A methionine sits on a strand in the middle of this site, with leucine, isoleucine and phenylalanine side chains around it and polar loops and helices at the edges. It belongs to the target, a DUF695 domain-containing protein from Campylobacterales, and the binder is a nanobody of 118 residues. All the structures here are models, and every effect on binding is an estimate that no experiment has checked.

Target sequence: MEEKWYLENTGNINQMLRVRDDIDLPQTMREFPHLVLINHDFHASDDIMFPDASCIAFFTVFENNHLEALEEENSAALLAVDICEGLMQFYLYSKDPEKTIYDCIEFLKSNELYKCSFEIIKNDKGERLNNLI

Starting nanobody sequence: QVQLVESGGGLVQPGGSLRLSCVDSRSSLRVLRMNWYRQAPGKERELVAALLDNGGANYADSVKGRFTISRDNAKNTVYLQMRDLKPEDTAVYYCNLILGPGFEQTPWGQGTQVTVSS

Co-folded model of the target and the binder:
Amino acid sequence: MEEKWYLENTGNINQMLRVRDDIDLPQTMREFPHLVLINHDFHASDDIMFPDASCIAFFTVFENNHLEALEEENSAALLAVDICEGLMQFYLYSKDPEKTIYDCIEFLKSNELYKCSFEIIKNDKGERLNNLI
Amino acid sequence: QVQLVESGGGLVQPGGSLRLSCVDSRSSLRVLRMNWYRQAPGKERELVAALLDNGGANYADSVKGRFTISRDNAKNTVYLQMRDLKPEDTAVYYCNLILGPGFEQTPWGQGTQVTVSS
Repeated sequence: MEEKWYLENTGNINQMLRVRDDIDLPQTMREFPHLVLINHDFHASDDIMFPDASCIAFFTVFENNHLEALEEENSAALLAVDICEGLMQFYLYSKDPEKTIYDCIEFLKSNELYKCSFEIIKNDKGERLNNLI
Repeated sequence: QVQLVESGGGLVQPGGSLRLSCVDSRSSLRVLRMNWYRQAPGKERELVAALLDNGGANYADSVKGRFTISRDNAKNTVYLQMRDLKPEDTAVYYCNLILGPGFEQTPWGQGTQVTVSS
């Protein structure tokens, strides 16, 4: 199996939740105990239930170029992405959540369209993510 | 480029059945989720059924128990089996796919008309 992600069946047709499938989640959550939520609000309606192509392209670049780099340097790990009813959330587990946010803001400053907010849950140890799956 | 073609619509009496088809002409993309939407005259398009790549299916409340989404991987085809059709099911039906890992949606096709009338 080389699948990095799987879709969790949440029972909500208006939700897509992808979760890491290529790592040991319990061990990873112990190594990176602090949750950084990166939130993006988008307009959702019956015709536009999920983010548009430009939004997806921007966040794909963020994920592949920045969040992967944090994981490669053993600073943080992206464990889930949840899109539900106008809210896109990145579940980024970190060793140093204040530094992680600072680094993410450095990348995200490059655009005015896809504004994000951040939330830190110290010592979450996977609790928020485990409540989703 | 993914190209989807919907078919199988028609005129049916209330209580009747139809099976819609959606053919994906490009088969090399990682498909995370397959969706059926519908749009009634003067209404916004609404999501009615979804099938996850792991086989899980979800439905809008208005169609639960009457509609079934499925796929045939050999034919690259997604189906919407509609039973016990009602006049309020009258709409143009569209399919689209969600592609991994970034959740990209395929463009809308022409759709297929379903009309439920006595």

Numbering runs sequentially along each chain and follows no antibody scheme. Each candidate is made from the reference, the best design so far, and compared with it. At first the reference is the starting nanobody.

We begin in CDR1 with R to N at position 33. The predicted effect on binding is strongly negative. In the reference, R33 hydrogen bonds to the backbone of target I13 and Q15 and lies against target M16 and F50. With asparagine, the nanobody cannot be placed reliably on the target. The shorter side chain probably cannot reach those backbone groups or cover the nonpolar surface beside them.

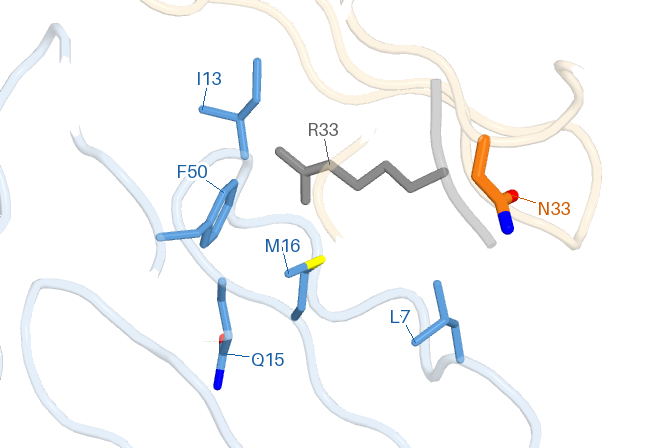
R to N at position 33, laid onto the reference pose, with the old side chain gray, the new one orange and target L7, I13, Q15, M16 and F50 blue. In every panel, a dashed line is a polar contact in that particular model; the text counts only contacts that most of the models share.

The next candidate combines N to L at position 58, in CDR2, with G to Y at position 102, in CDR3. Its predicted affinity is improved over the reference. L58 gives up the asparagine's hydrogen bond to target N9 but stays against target G11 and I13, a surface suited to a nonpolar side chain. Where G102 only grazed target I56 and T60, Y102 rests on the helix at T60 and E63 and hydrogen bonds to N64. Binder L47 and L52 also gain contacts with target F50 and L7, respectively. The credit cannot be divided between the replacements, and both enter the reference.

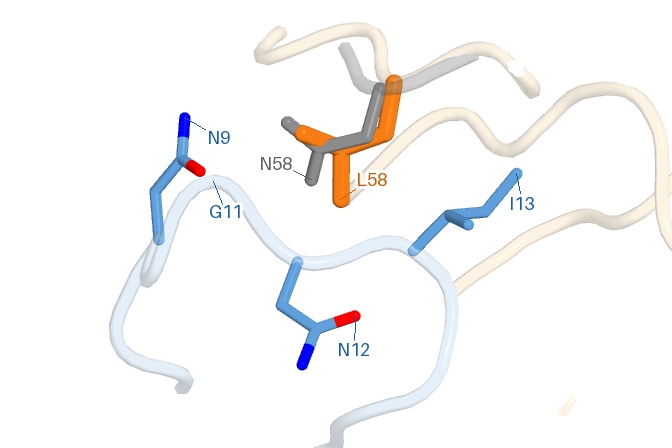
N to L at position 58, with target N9, G11, N12 and I13.

Now take G to D at position 56, in CDR2. The likely effect, as modeled, is that binding gets stronger. Glycine hardly reaches target N9, whereas aspartate lies against it and forms a hydrogen bond. A carboxylate is a good acceptor for an asparagine amide, and it may supply the partner that N9 lost when position 58 changed. D56 is carried forward.

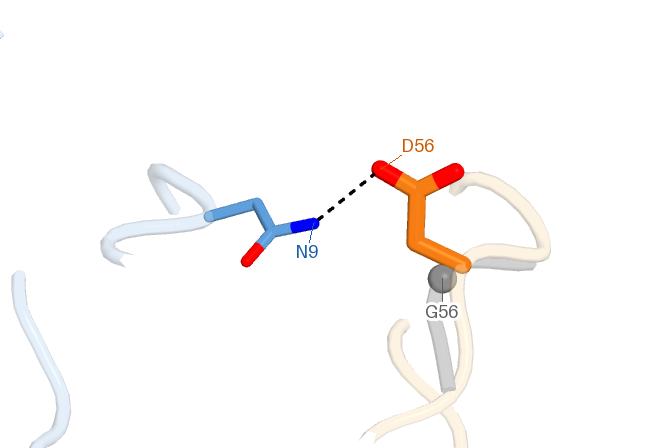
G to D at position 56, with target N9.

Consider R to E at position 33 together with F to V at position 103, in CDR3. The computed effect on binding is strongly negative. No dependable complex emerges, so we reason from the reference, where F103 nestles among target L7, M16, R18 and I83. Valine would fill much less of that space, and glutamate cannot donate hydrogen bonds to backbone carbonyls as arginine does. Either replacement, or both, could be responsible.

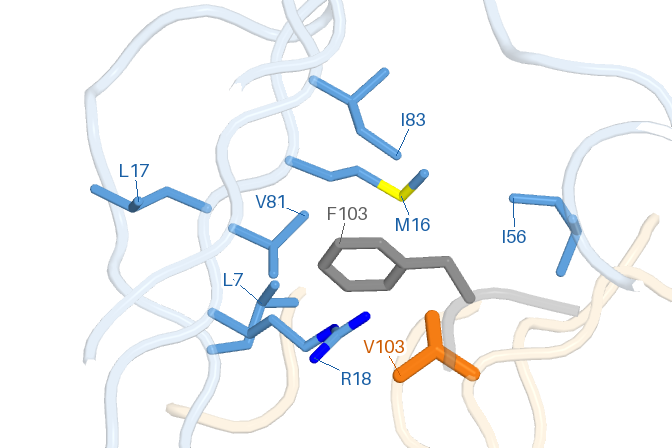
F to V at position 103, laid onto the reference pose, with target L7, M16, R18 and I83.

Back in CDR2, the replacement is A to Y at position 50. Predicted affinity is greatly diminished versus the reference. The methyl group of A50 touches target I13, and with tyrosine the model finds no convincing way to dock. Binder L47 and L58 already flank that isoleucine, so there is probably no room for a ring.

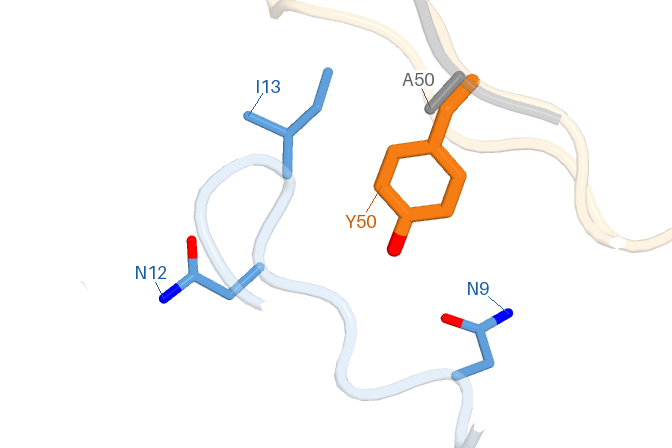
A to Y at position 50, with target N9, N12 and I13.

Another candidate pairs R to K at position 33 with Y to D at position 102. Binding is expected to get much weaker. K33 keeps a contact with target L7 but loses the backbone hydrogen bonds to I13 and Q15 and the packing against M16 and F50. Lysine preserves the charge, but lacks arginine's flat guanidinium group with its spread of donors. D102 merely brushes target N64 and leaves T60 and E63, where its charge would be a poor match for the glutamate. Both positions lose contacts, so neither takes the blame alone.

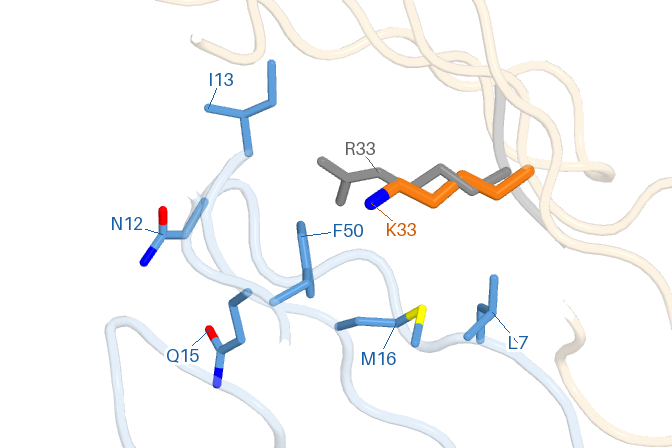
R to K at position 33, with target L7, I13, Q15, M16 and F50.

Next come A to D at position 50 and F to L at position 103. Their modeled effect on binding is strongly negative. The placement of the nanobody is too uncertain to read new contacts from it. Aspartate would plausibly bury a charge against target I13, and leucine would offer less surface than phenylalanine to the patch around target M16, but this candidate does not separate the two.

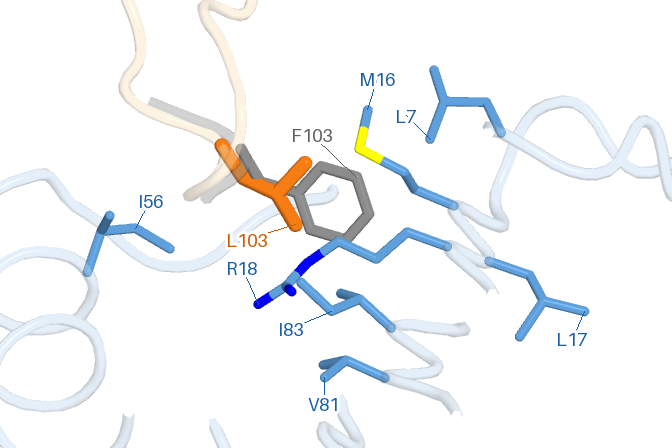
F to L at position 103, with target L7, M16, R18 and I83.

With L to W at position 52, in CDR2, predicted affinity falls far below that of the reference. Tryptophan touches target L7 and N9, just as leucine does. The differences lie elsewhere: binder L47 leaves target F50, binder D56 no longer packs against target N9, and binder P101 meets target W5. The larger ring may shift the way the nanobody sits, although the contacts do not fully explain so large a loss.

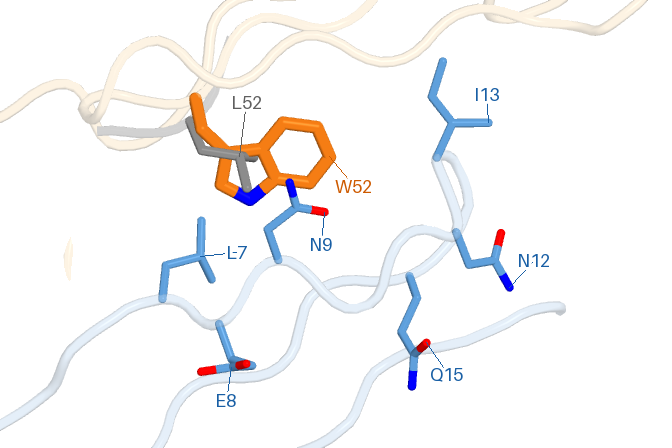
L to W at position 52, with target L7, E8, N9, N12, I13 and Q15.

We return to the neighborhood of target N9 with D to T at position 56. The likely effect, by prediction, is weaker binding. Threonine still lies against N9, but the hydrogen bond is gone. Together with the glycine comparison, this suggests that the value of aspartate lies in its hydrogen bond more than in simple contact.

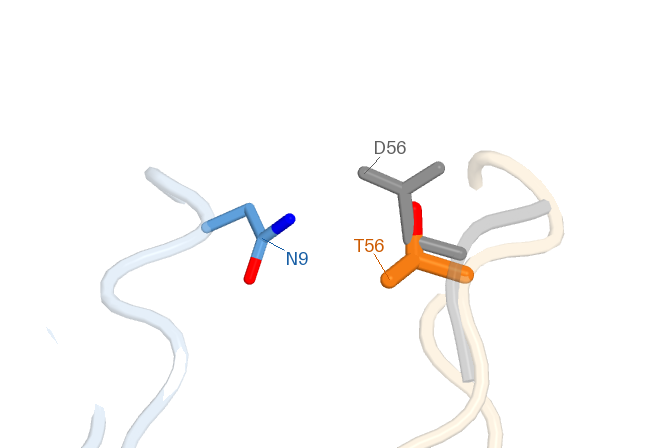
D to T at position 56, with target N9.

In CDR3, take Q to P at position 105. The predicted effect on binding is positive. The glutamine's hydrogen bond to the backbone of target P51 is exchanged for proline packing against target D52 and A53, where a loop leads into a helix. Binder F103 also reaches target L17, while binder D56 loses its packing against target N9. Proline restricts the backbone and may hold CDR3 in a shape that fits, which could outweigh a hydrogen bond from a flexible side chain. P105 joins the reference.

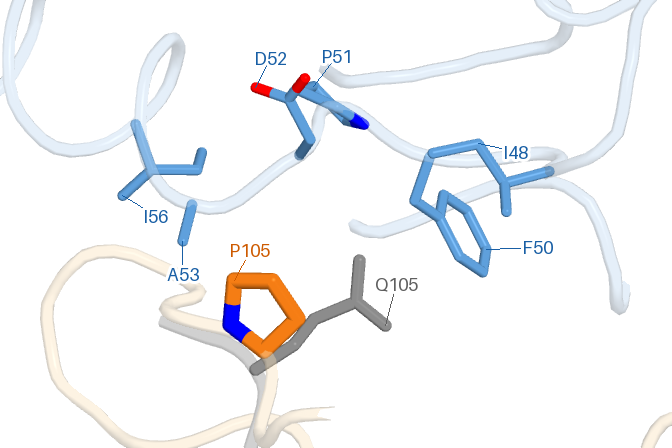
Q to P at position 105, with target F50, P51, D52 and A53.

The same loop now receives P to D at position 101 and F to Y at position 103. Computed affinity is greatly diminished versus the reference. P101 makes a backbone hydrogen bond to target R18, whereas D101 holds no consistent contact. Y103 keeps most of the phenylalanine's neighbors and adds a hydrogen bond to the backbone of target R18, but loses target L17. Binder P105 also slips off target D52. A new hydrogen bond is thus no guarantee of a net gain, though the pair cannot tell us what tyrosine does alone.

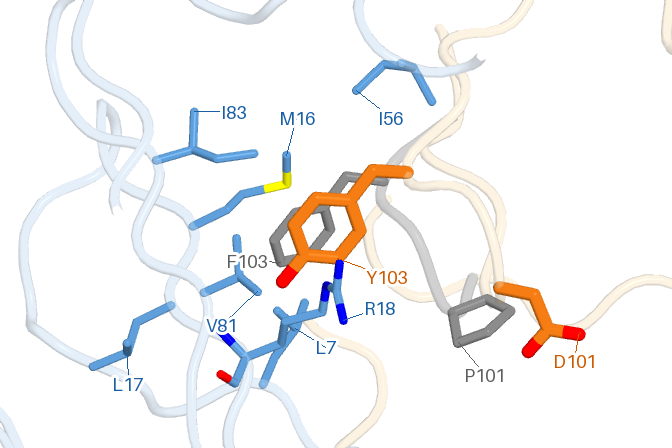
F to Y at position 103 and P to D at position 101, with target L7, M16, L17, R18 and I83.

For L to W at position 58, the expectation is that binding gets much weaker. Tryptophan keeps target I13 but loses G11. Binder R33, while gaining contact with I13, loses its hydrogen bond to target Q15 and its packing against M16, and binder R45 parts from target D47. Extra bulk at this loop seems to disturb the arginine's arrangement nearby.

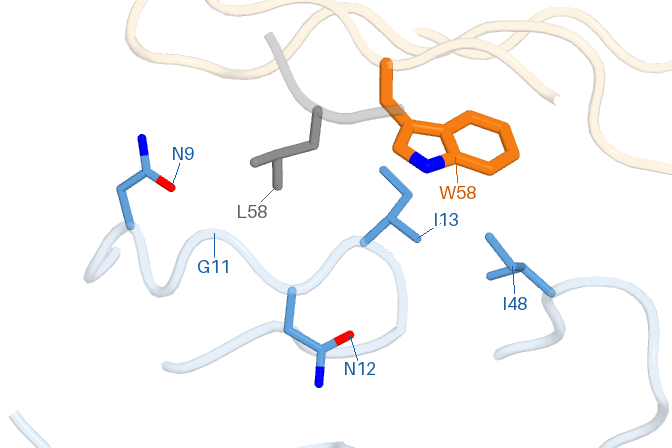
L to W at position 58, with target N9, G11, N12, I13 and I48.

Compare L to I at position 58. The modeled effect on binding is negative. Isoleucine retains target G11 and I13 and adds N12, and binder E44 is no longer near the like charge of target D47. These contacts do not explain the loss. Branching next to the backbone may simply fit less comfortably than the shape of leucine.

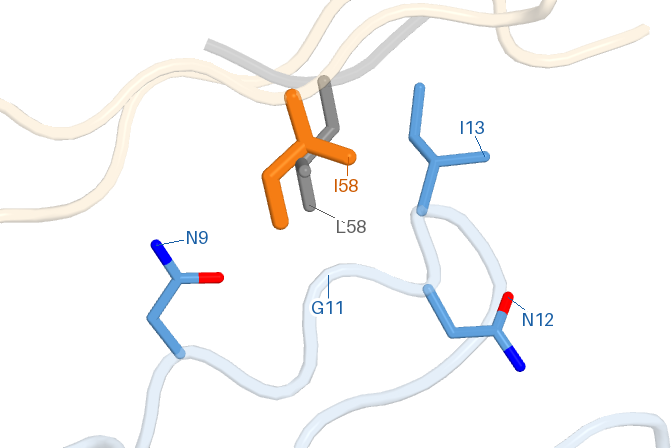
L to I at position 58, with target N9, G11, N12 and I13.

Now P to D at position 101 appears by itself. Predicted affinity is far lower than in the reference. The backbone hydrogen bond to target R18 survives, and D101 touches target W5, but its carboxylate lies close to target E3. Binder F103 loses target L17, P105 loses target D52, and L52 loses target L7. These same losses accompany the earlier D101 candidate, so a loop loosened by removing proline is a plausible shared cause, with charge repulsion perhaps adding to it here. The earlier result therefore need not be the fault of Y103.

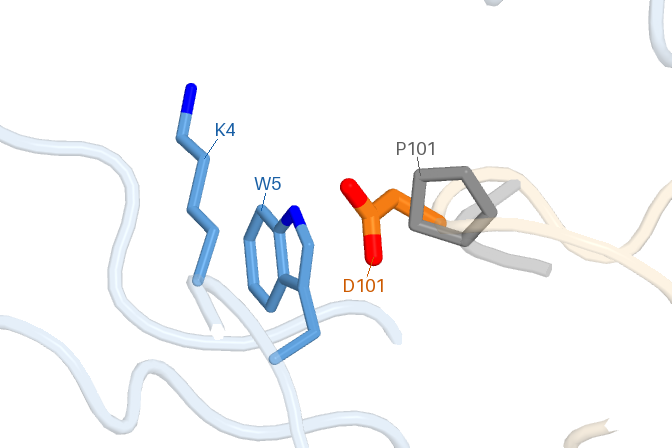
P to D at position 101, with target K4 and W5.

Y to G at position 102 and P to Q at position 105 together restore the starting CDR3. The likely effect, as computed, is much weaker binding. G102 only skims target R18, I56 and T60, without the tyrosine's packing or its hydrogen bond to N64. Q105 lightly touches target F50 and P51 instead of resting on D52 and A53. Since L58 and D56 remain, this supports a contribution from the two CDR3 replacements as a pair.

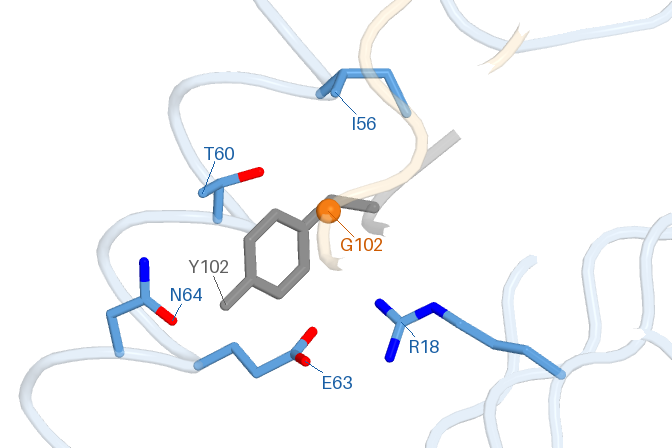
Y to G at position 102, with target R18, I56, T60, E63 and N64.

In CDR1, consider R to L at position 33. The predicted effect on binding is strongly negative. Leucine touches target L7 and F50, but loses M16 and has no side-chain donors for the backbone of I13 and Q15. The hydrogen bond from binder P101 to target R18 disappears too. Read alongside the asparagine, glutamate and lysine candidates, the latter two with a second replacement, this suggests that the position needs arginine's combination of reach, flat surface and donors.

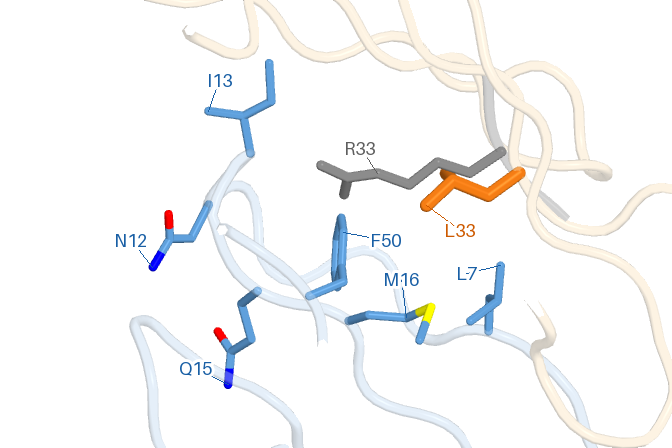
R to L at position 33, with target L7, I13, Q15, M16 and F50.

The best design overall carries N to L at position 58, G to Y at position 102, G to D at position 56 and Q to P at position 105. It is predicted to bind far better than the starting nanobody, and its interface is modeled with confidence.

Final nanobody sequence: QVQLVESGGGLVQPGGSLRLSCVDSRSSLRVLRMNWYRQAPGKERELVAALLDNGDALYADSVKGRFTISRDNAKNTVYLQMRDLKPEDTAVYYCNLILGPYFEPTPWGQGTQVTVSS

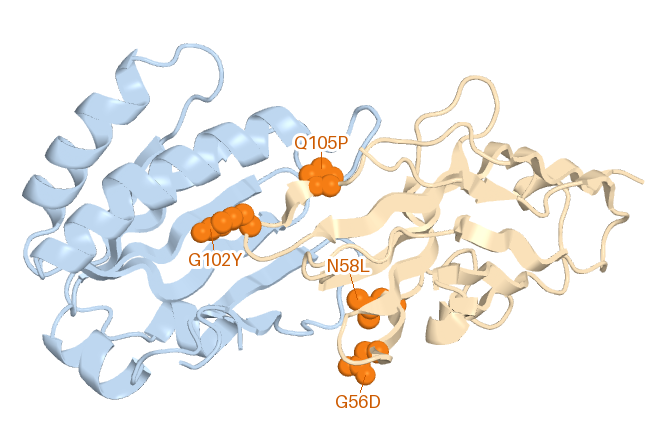
The whole final complex, with the target pale blue, the binder pale orange and the side chains that differ from the start as orange spheres.

The predictions favor a binder that surrounds target M16, with arginine at position 33 bonding to the backbone of target I13 and Q15, and phenylalanine at position 103 among target L7, M16, L17, R18 and I83. The case for F103 is less direct, because it is never replaced alone. Along the target loop from N9 to I13, they favor a small alanine at position 50, leucines at 52 and 58, and an aspartate at 56 to hydrogen bond with N9. In CDR3, they favor prolines at 101 and 105 and a tyrosine at 102 that reaches the target helix at T60, E63 and N64. They argue against replacing binder R33, putting large rings at 50, 52 or 58, using the beta-branched threonine at 56 or isoleucine at 58, and placing aspartate at 101 or, less certainly, at 50 or 102.